# Reading a Nanobody Interface on a tRNA Adenine Deaminase

The target is tRNA(adenine(34)) deaminase from Bacteriovoracales, and the binder is a nanobody.

Target, numbered sequentially from its first residue: MSNQRTHLNYLAQCLDLAKAAVESGNHPFGALLVKDDRVVATSKNEVVVLHDVTAHAELRLIQKAQVELTAEELKDCTLYTSTEPCAMCSGAIYWAGISKVVYGCSTSQLFNIVKSGLFIKAEEVFFKGTRKIEVLDYSHEKKFIKIHENFWR

Starting nanobody, numbered the same way: QVQLQESGGGLVQAGGSLRLSCAASGRTFRILYIGWFRQAPGKEREFVATVDTMMGFIVYADFVKGRFTLSRDNAKNMVYLQMNSLKPEDTAVYYCGASKQTRGVQNEERYAYWGQGTQVTVSS

Here is the predicted structure of the unmutated complex.
Amino acid sequence: MSNQRTHLNYLAQCLDLAKAAVESGNHPFGALLVKDDRVVATSKNEVVVLHDVTAHAELRLIQKAQVELTAEELKDCTLYTSTEPCAMCSGAIYWAGISKVVYGCSTSQLFNIVKSGLFIKAEEVFFKGTRKIEVLDYSHEKKFIKIHENFWR
Amino acid sequence: QVQLQESGGGLVQAGGSLRLSCAASGRTFRILYIGWFRQAPGKEREFVATVDTMMGFIVYADFVKGRFTLSRDNAKNMVYLQMNSLKPEDTAVYYCGASKQTRGVQNEERYAYWGQGTQVTVSS
């Protein structure tokens, strides 16, 4: 299906979406959905402009995708995101029926820069479900943490 | 307008603890960061810690090294700075600041609202 170079290319696009979120006055998070090696939806963080603490990139992505895609089509999608989904977004990914998630920056890496009381890995949420969700961790690639290193300064 | 009021400063011996409080009132709806800065005599105001009200992330200055803990009580519009293992170099006036801007969370120039400050003095 997709190889490592293809995954990194989609993650770089998520990073561009994260930069666009910052330019719009929001937080540095971006996500996109791929089906059959084509981007079918994109999203970025909008918590500030919408004044909505739930307007995370992944949640908004799923909201947009459900308008255009059936449950069967969503099952065949891969979700790419610049940073590992939080507990809320992991739950949304699970309920959407998405079977594969690829992220650049891990929650552990982000929490070396910031602290939060709600620290839970996406796979911990997924393990509580009844379906397997494949998770690919690209956090060894240093470029995905840099946007957070610059933003929280 | 946003009003910030600090409390909890005082004199403490090295190794001791203090808990600072910041009460926020007024039009707090659009505040994105509430945090603490400090200023020692003859020095510029320096960043200590801040919390992002929309994402809940807390950022600490490097010198804190786990000695201080920032927390927030949303229901009371209160932000607290628990300071442990205090050293004489922590002696300063501590200011609560608030910002409506998303960038420059450690930059005092981004904070438009300030309290009057509370003195912390750490004796050797």

Everything below, structures and outcomes alike, is computed rather than measured: the rankings are a model's estimate of binding, taken from how it scores the interface.

## The tip of CDR3

The starting nanobody serves as the first reference, the design each mutant is compared with. The first mutant makes three replacements in CDR3: T to V at position 102, R to K at position 103 and V to P at position 105. The modelled interaction gets stronger, so this mutant becomes the reference. In the starting design, T102 rests on the target's V48, while R103 touches V22, hydrogen-bonds to its backbone and forms a salt bridge with E23. Afterwards, V102 reaches the target's G25, N26 and F151, and K103 lies along V22 and F151 without the salt bridge. P105 keeps V105's contact with W152 but not its backbone hydrogen bond to R153. More greasy contact around F151 may outweigh the lost polar bonds, though the three replacements cannot be credited separately.

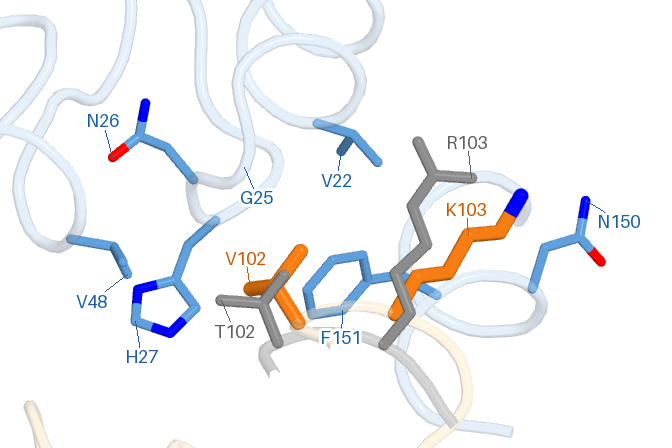
T102V and R103K on the nanobody, with the old side chains in gray, the new ones in orange and target residues including V22, V48 and F151 in blue. Each close-up shows one of several predicted models, with close polar atoms joined by dashes; the text counts only contacts that most of the models share.

## The CDR2 loop

The next mutant changes M to L at position 55, in the middle of CDR2. The modelled interaction gets stronger again, and L55 is carried forward. M55 sits against the target's V47 and V53; L55 sits against H27 and W152 instead. Nearby, D52 now also packs against H27. A plausible reason is that the compact, greasy leucine suits the aromatic face of W152.

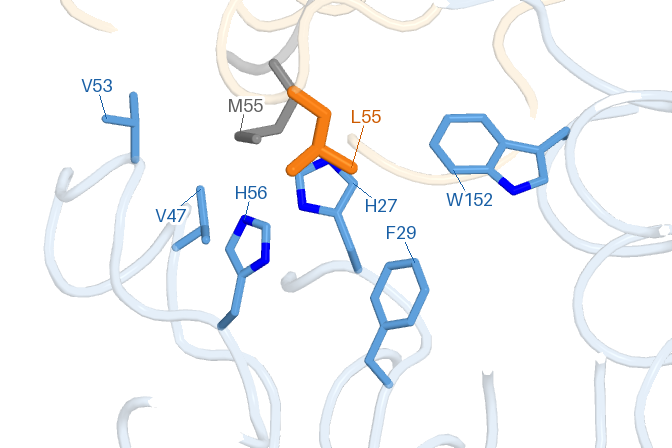
M55L on the nanobody, beside the target's H27, V47, V53 and W152.

One position earlier, the same kind of replacement is tried: M to L at position 54. This time the modelled interaction gets much weaker, and the reference stays as it was. M54 touches the target's V47, H51 and V53, whereas L54 keeps V47, picks up V48 and loses the other two. L55 also leaves W152, and F57 leaves L110 and F111. Leucine is shorter than methionine, which may be why it cannot cover the same stretch of target.

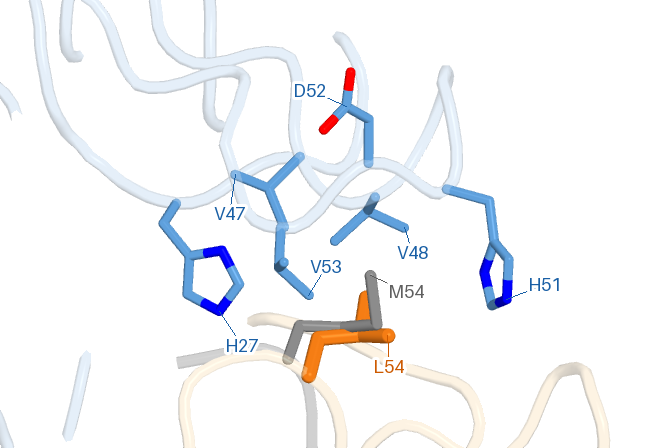
M54L on the nanobody, beside the target's V47, V48, H51 and V53.

A triple mutant follows, with one replacement in each CDR: F to T at position 29, V to F at position 59 and K to M at position 103. It is predicted to bind far more weakly, and none of the three is kept. F29 only grazes the target's H51, and T29 has no lasting contact at all. F59 gains firmer packing on V114 and W152, and M103 stays on F151 as K103 did. Elsewhere, the nanobody's D52 loses both its hydrogen bond and its packing to H27. That loss may matter, but the mutant cannot show which replacement is responsible.

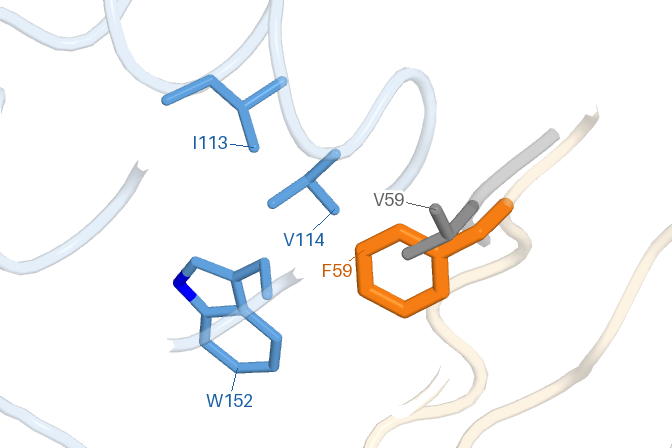
V59F on the nanobody, beside the target's I113, V114 and W152.

D52 itself is next, with D to W at position 52. The modelled interaction becomes much weaker, so the aspartate stays. D52 hydrogen-bonds to the target's H27 and packs against it; W52 turns to F151 and W152 and makes no contact with H27. The large aromatic ring finds aromatic partners, yet it cannot replace an acidic side chain's polar bond to histidine, which is the likeliest cost.

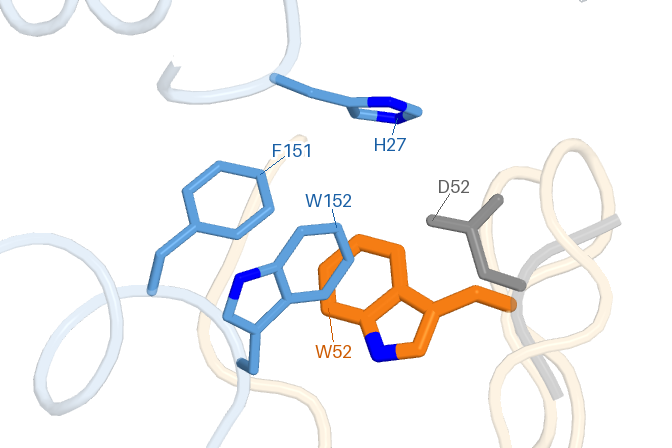
D52W on the nanobody, beside the target's H27, F151 and W152.

Position 55 returns with a polar side chain, L to Q. Here the modelled interaction holds about level, and the reference keeps L55. Q55 gives up W152 but stays on the target's H27, adds V47 and H56, and forms hydrogen bonds to H56 and to the backbone of V53. The new polar bonds probably make up for the lost greasy contact, so this spot seems able to work in either style.

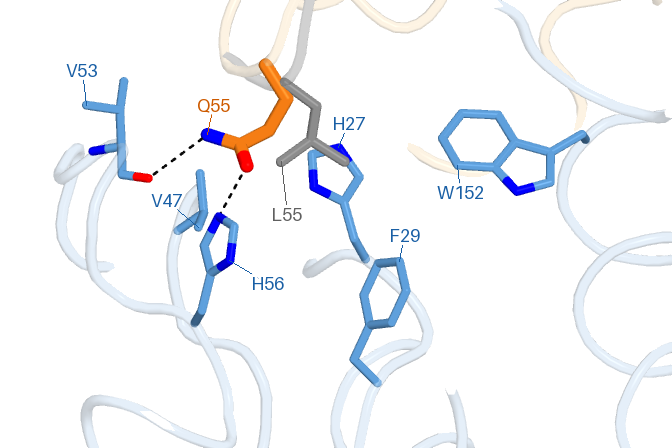
L55Q on the nanobody, beside the target's H27, V47, V53, H56 and W152.

## From the end of CDR3 back to CDR1

Near the end of CDR3, the next mutant changes Q to W at position 106. The modelled interaction gets weaker, and Q106 remains. The glutamine side chain hydrogen-bonds to the backbone of the target's W152, while its own backbone pairs with that of R153. W106 packs on both target residues and its side chain bonds to the backbone of R153, but both original hydrogen bonds are gone. Tryptophan's bulk may well prevent the chains from lying together as before.

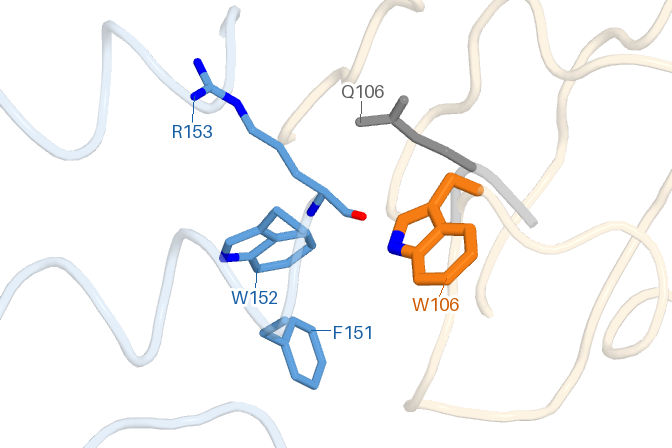
Q106W on the nanobody, beside the target's F151, W152 and R153.

In CDR2, the next replacement is G to I at position 56. The model now predicts a much weaker interaction, and the glycine is retained. G56 only brushes the target's K115, while I56 packs on V53. That gain comes with losses around it: D52 no longer packs on H27, and both Y33 and L55 come away from W152. Isoleucine is far bulkier than glycine, and the likely problem is that it pushes its neighbours out of place.

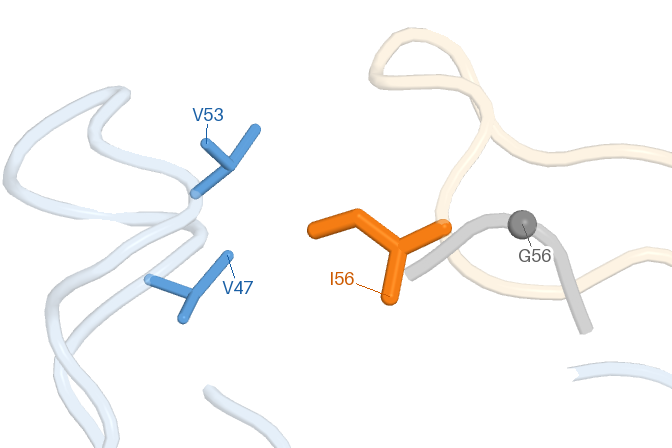
G56I on the nanobody, beside the target's V47 and V53.

CDR1 gets a subtle change, Y to F at position 33, which removes a single hydroxyl group. The modelled interaction barely moves, and Y33 stays in the reference. Both side chains pack on the target's W152. The aromatic ring is common to both, and the hydroxyl has no recorded bond to the target, so its loss would be expected to cost little.

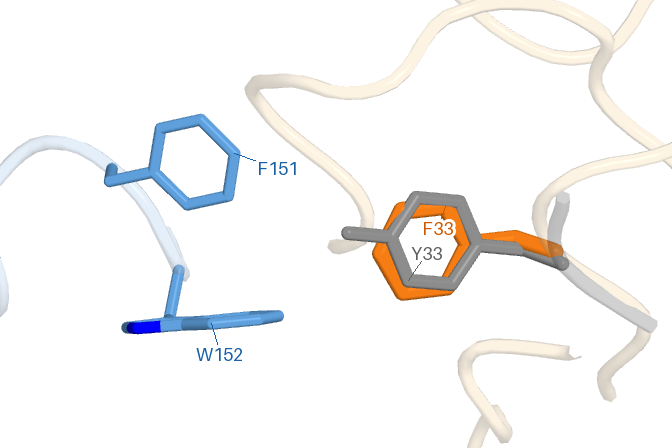
Y33F on the nanobody, beside the target's F151 and W152.

The reverse swap, F to Y, is made at position 57 in CDR2. The modelled interaction weakens, and F57 is kept. F57 touches the target's L110, F111, V114, S116 and W152; Y57 holds on to only V114 and W152. L55 leaves W152 as well. The added hydroxyl is polar, and it probably sits poorly in such greasy surroundings.

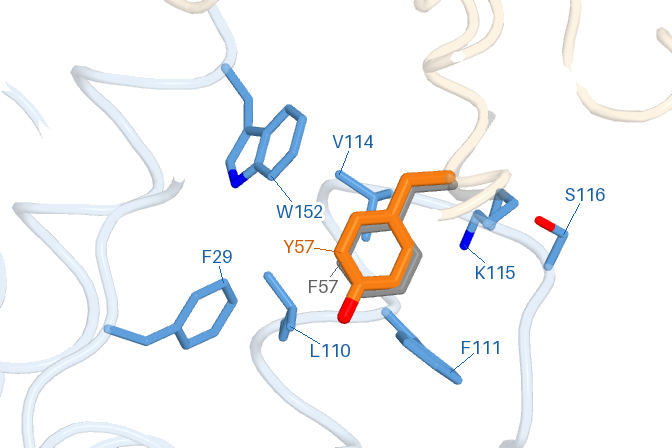
F57Y on the nanobody, beside the target's L110, F111, V114, S116 and W152.

## Position 104 in CDR3

Next comes G to Q at position 104. The modelled interaction is essentially unchanged, and the reference still carries glycine. G104 contributes a backbone-to-backbone hydrogen bond with the target's F151. Q104 keeps that bond and lays its side chain on R153, but this extra contact appears to add little.

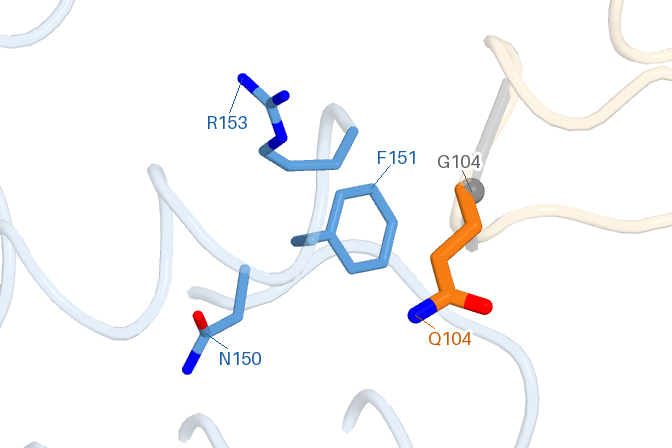
G104Q on the nanobody, beside the target's N150, F151 and R153.

The same glycine is then replaced with an acid, G to E at position 104. Again the modelled interaction is about as strong as before, and G104 stays. E104 has only light contact with the target's F151 and R153, and the backbone bond to F151 is missing. An acid beside an arginine could be favorable, but no salt bridge appears. The contacts do not explain why losing the backbone bond costs so little.

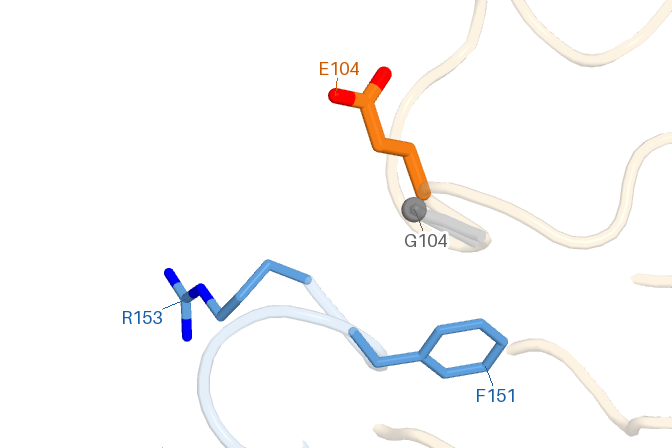
G104E on the nanobody, beside the target's F151 and R153.

## CDR1 and its CDR2 neighbours

The next mutant combines R to D at position 30 and L to D at position 32, both in CDR1, with G to A at position 56 in CDR2. The modelled interaction becomes far weaker, and the reference is unchanged. Before, R30 lightly touches the target's V48 and H51, L32 packs on V48, and G56 brushes K115. Afterwards, the model cannot place the nanobody reliably, so there are no new contacts to read. A charged D32 facing greasy V48 is a reasonable suspect, but the replacements were not tested apart.

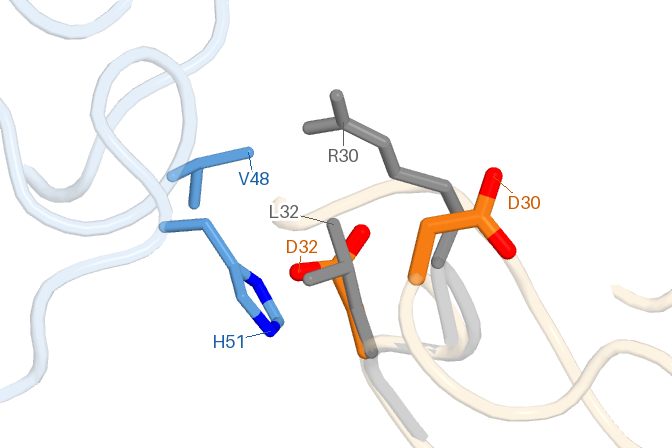
R30D and L32D laid onto the earlier design's pose, beside the target's V48 and H51.

Another triple mutant changes L to A at position 32, D to E at position 52 and F to I at position 57. It too is predicted to be much weaker, and nothing is carried forward. A32 has no lasting contact where L32 had the target's V48. E52 keeps the hydrogen bond to H27 but not the packing, and I57 keeps V114 and W152 while losing L110, F111 and S116. Smaller greasy side chains at 32 and 57 cover less of the target, which may explain the drop, though the shares cannot be separated.

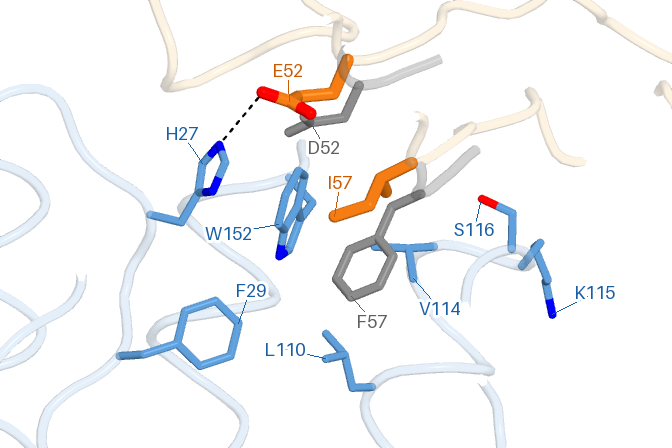
D52E and F57I on the nanobody, beside the target's H27, L110, V114, S116 and W152.

Position 33 in CDR1 is revisited with Y to L. The modelled interaction gets stronger, and L33 enters the reference. Y33 packs on the target's W152, while L33 has no lasting contact with the target. Nearby, K103 gains V22 and V102 gives up G25. These small shifts do not explain the result; they show only that the aromatic contact from position 33 is not essential in the model.

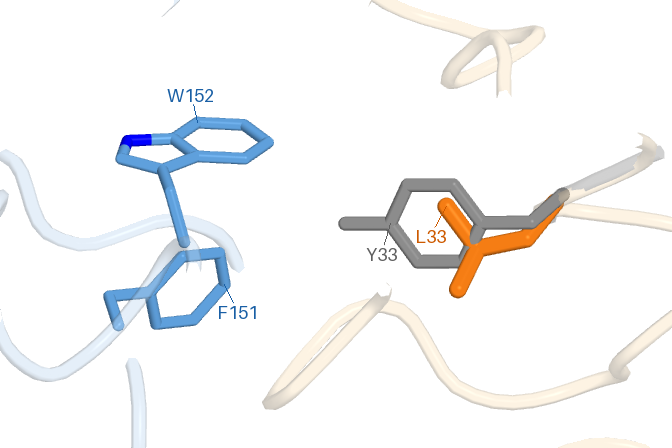
Y33L on the nanobody, beside the target's F151 and W152.

## CDR3 position 102 and its surroundings

The next mutant changes V to K at position 102. The modelled interaction falls sharply, and V102 is kept. Valine packs on the target's H27, V48 and F151; with lysine, the model settles on no dependable placement. A positive charge is probably a poor fit between greasy V48 and aromatic F151.

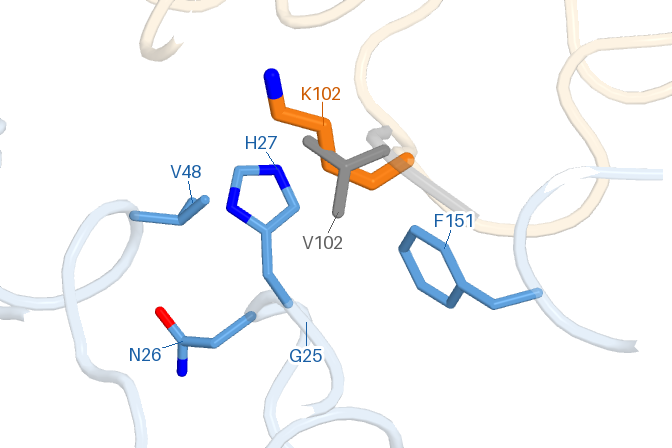
V102K on the nanobody, beside the target's H27, V48 and F151.

Three replacements come together next: D to P at position 52, G to R at position 56 and P to E at position 105. The modelled interaction is again far weaker, and the reference stands. D52 had bonded to the target's H27 and packed on H27 and W152, G56 had grazed K115 and S116, and P105 had packed on W152. The mutant has no trustworthy pose to compare. Proline cannot supply the acidic group that bonds to H27, which may contribute, but the blame cannot be divided.

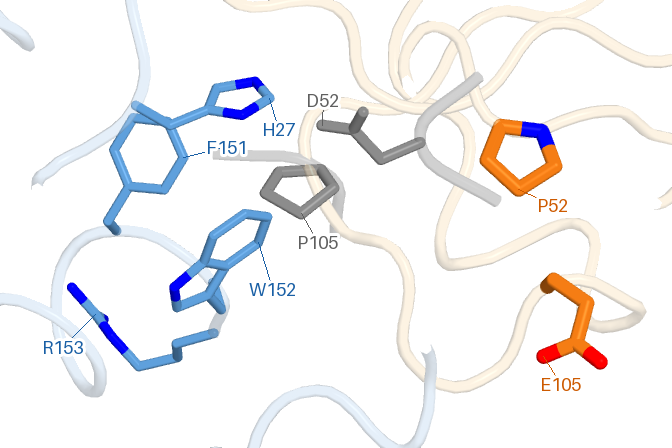
D52P and P105E on the nanobody, beside the target's H27, F151, W152 and R153.

Position 102 is tried once more, with V to A. The modelled interaction stays about the same, and the reference keeps valine. A102 still packs on the target's H27 and F151 but no longer reaches V48. Alanine is smaller yet still uncharged and greasy, which may be enough here.

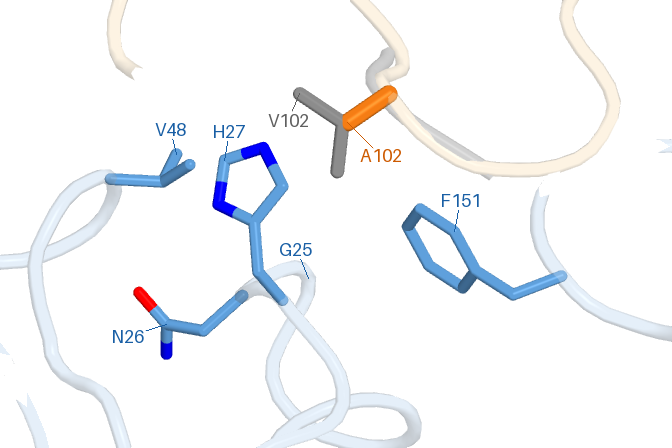
V102A on the nanobody, beside the target's H27, V48 and F151.

The overall best is therefore the mutant that brought in L33. It differs from the starting nanobody by Y33L, M55L, T102V, R103K and V105P, and its modelled interaction is much stronger than the start's.

Best design: QVQLQESGGGLVQAGGSLRLSCAASGRTFRILLIGWFRQAPGKEREFVATVDTMLGFIVYADFVKGRFTLSRDNAKNMVYLQMNSLKPEDTAVYYCGASKQVKGPQNEERYAYWGQGTQVTVSS

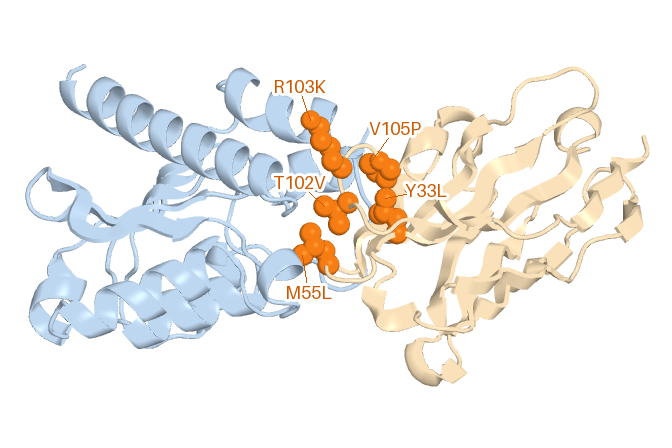
The whole complex, with the target in pale blue, the nanobody in pale orange and the side chains that differ from the start as orange spheres.

## What this target wants from a binder

The predictions favor a CDR2 that combines one acid with several greasy side chains. Position 52 favors aspartate, which bonds to the target's H27; tryptophan is much weaker there, while glutamate and proline were tried only in losing combinations. Position 54 favors methionine over leucine. Position 55 is more flexible, with leucine ahead of methionine and level with glutamine. Position 57 favors phenylalanine, which covers the target's L110, V114 and W152. Glycine is the safest choice at position 56, where isoleucine is costly.

In CDR3, position 102 favors a small, greasy residue: valine and alanine are level, and lysine is to be avoided. Position 106 favors glutamine, with its hydrogen bonds along the target's W152 and R153, over bulky tryptophan. Position 104 tolerates glycine, glutamine or glutamate. Lysine at 103 and proline at 105 arrived in a successful combination, so their separate value is unknown.

In CDR1, position 33 favors leucine, although the contacts do not say why. Leucine at 32 rests on the target's V48; alanine and aspartate there appeared only in losing combinations, so its importance is likely but unproven. Overall, the predictions favor keeping the bond to H27 and the greasy cover over V48, F151 and W152, and avoiding added charge or bulk where the fit is already close.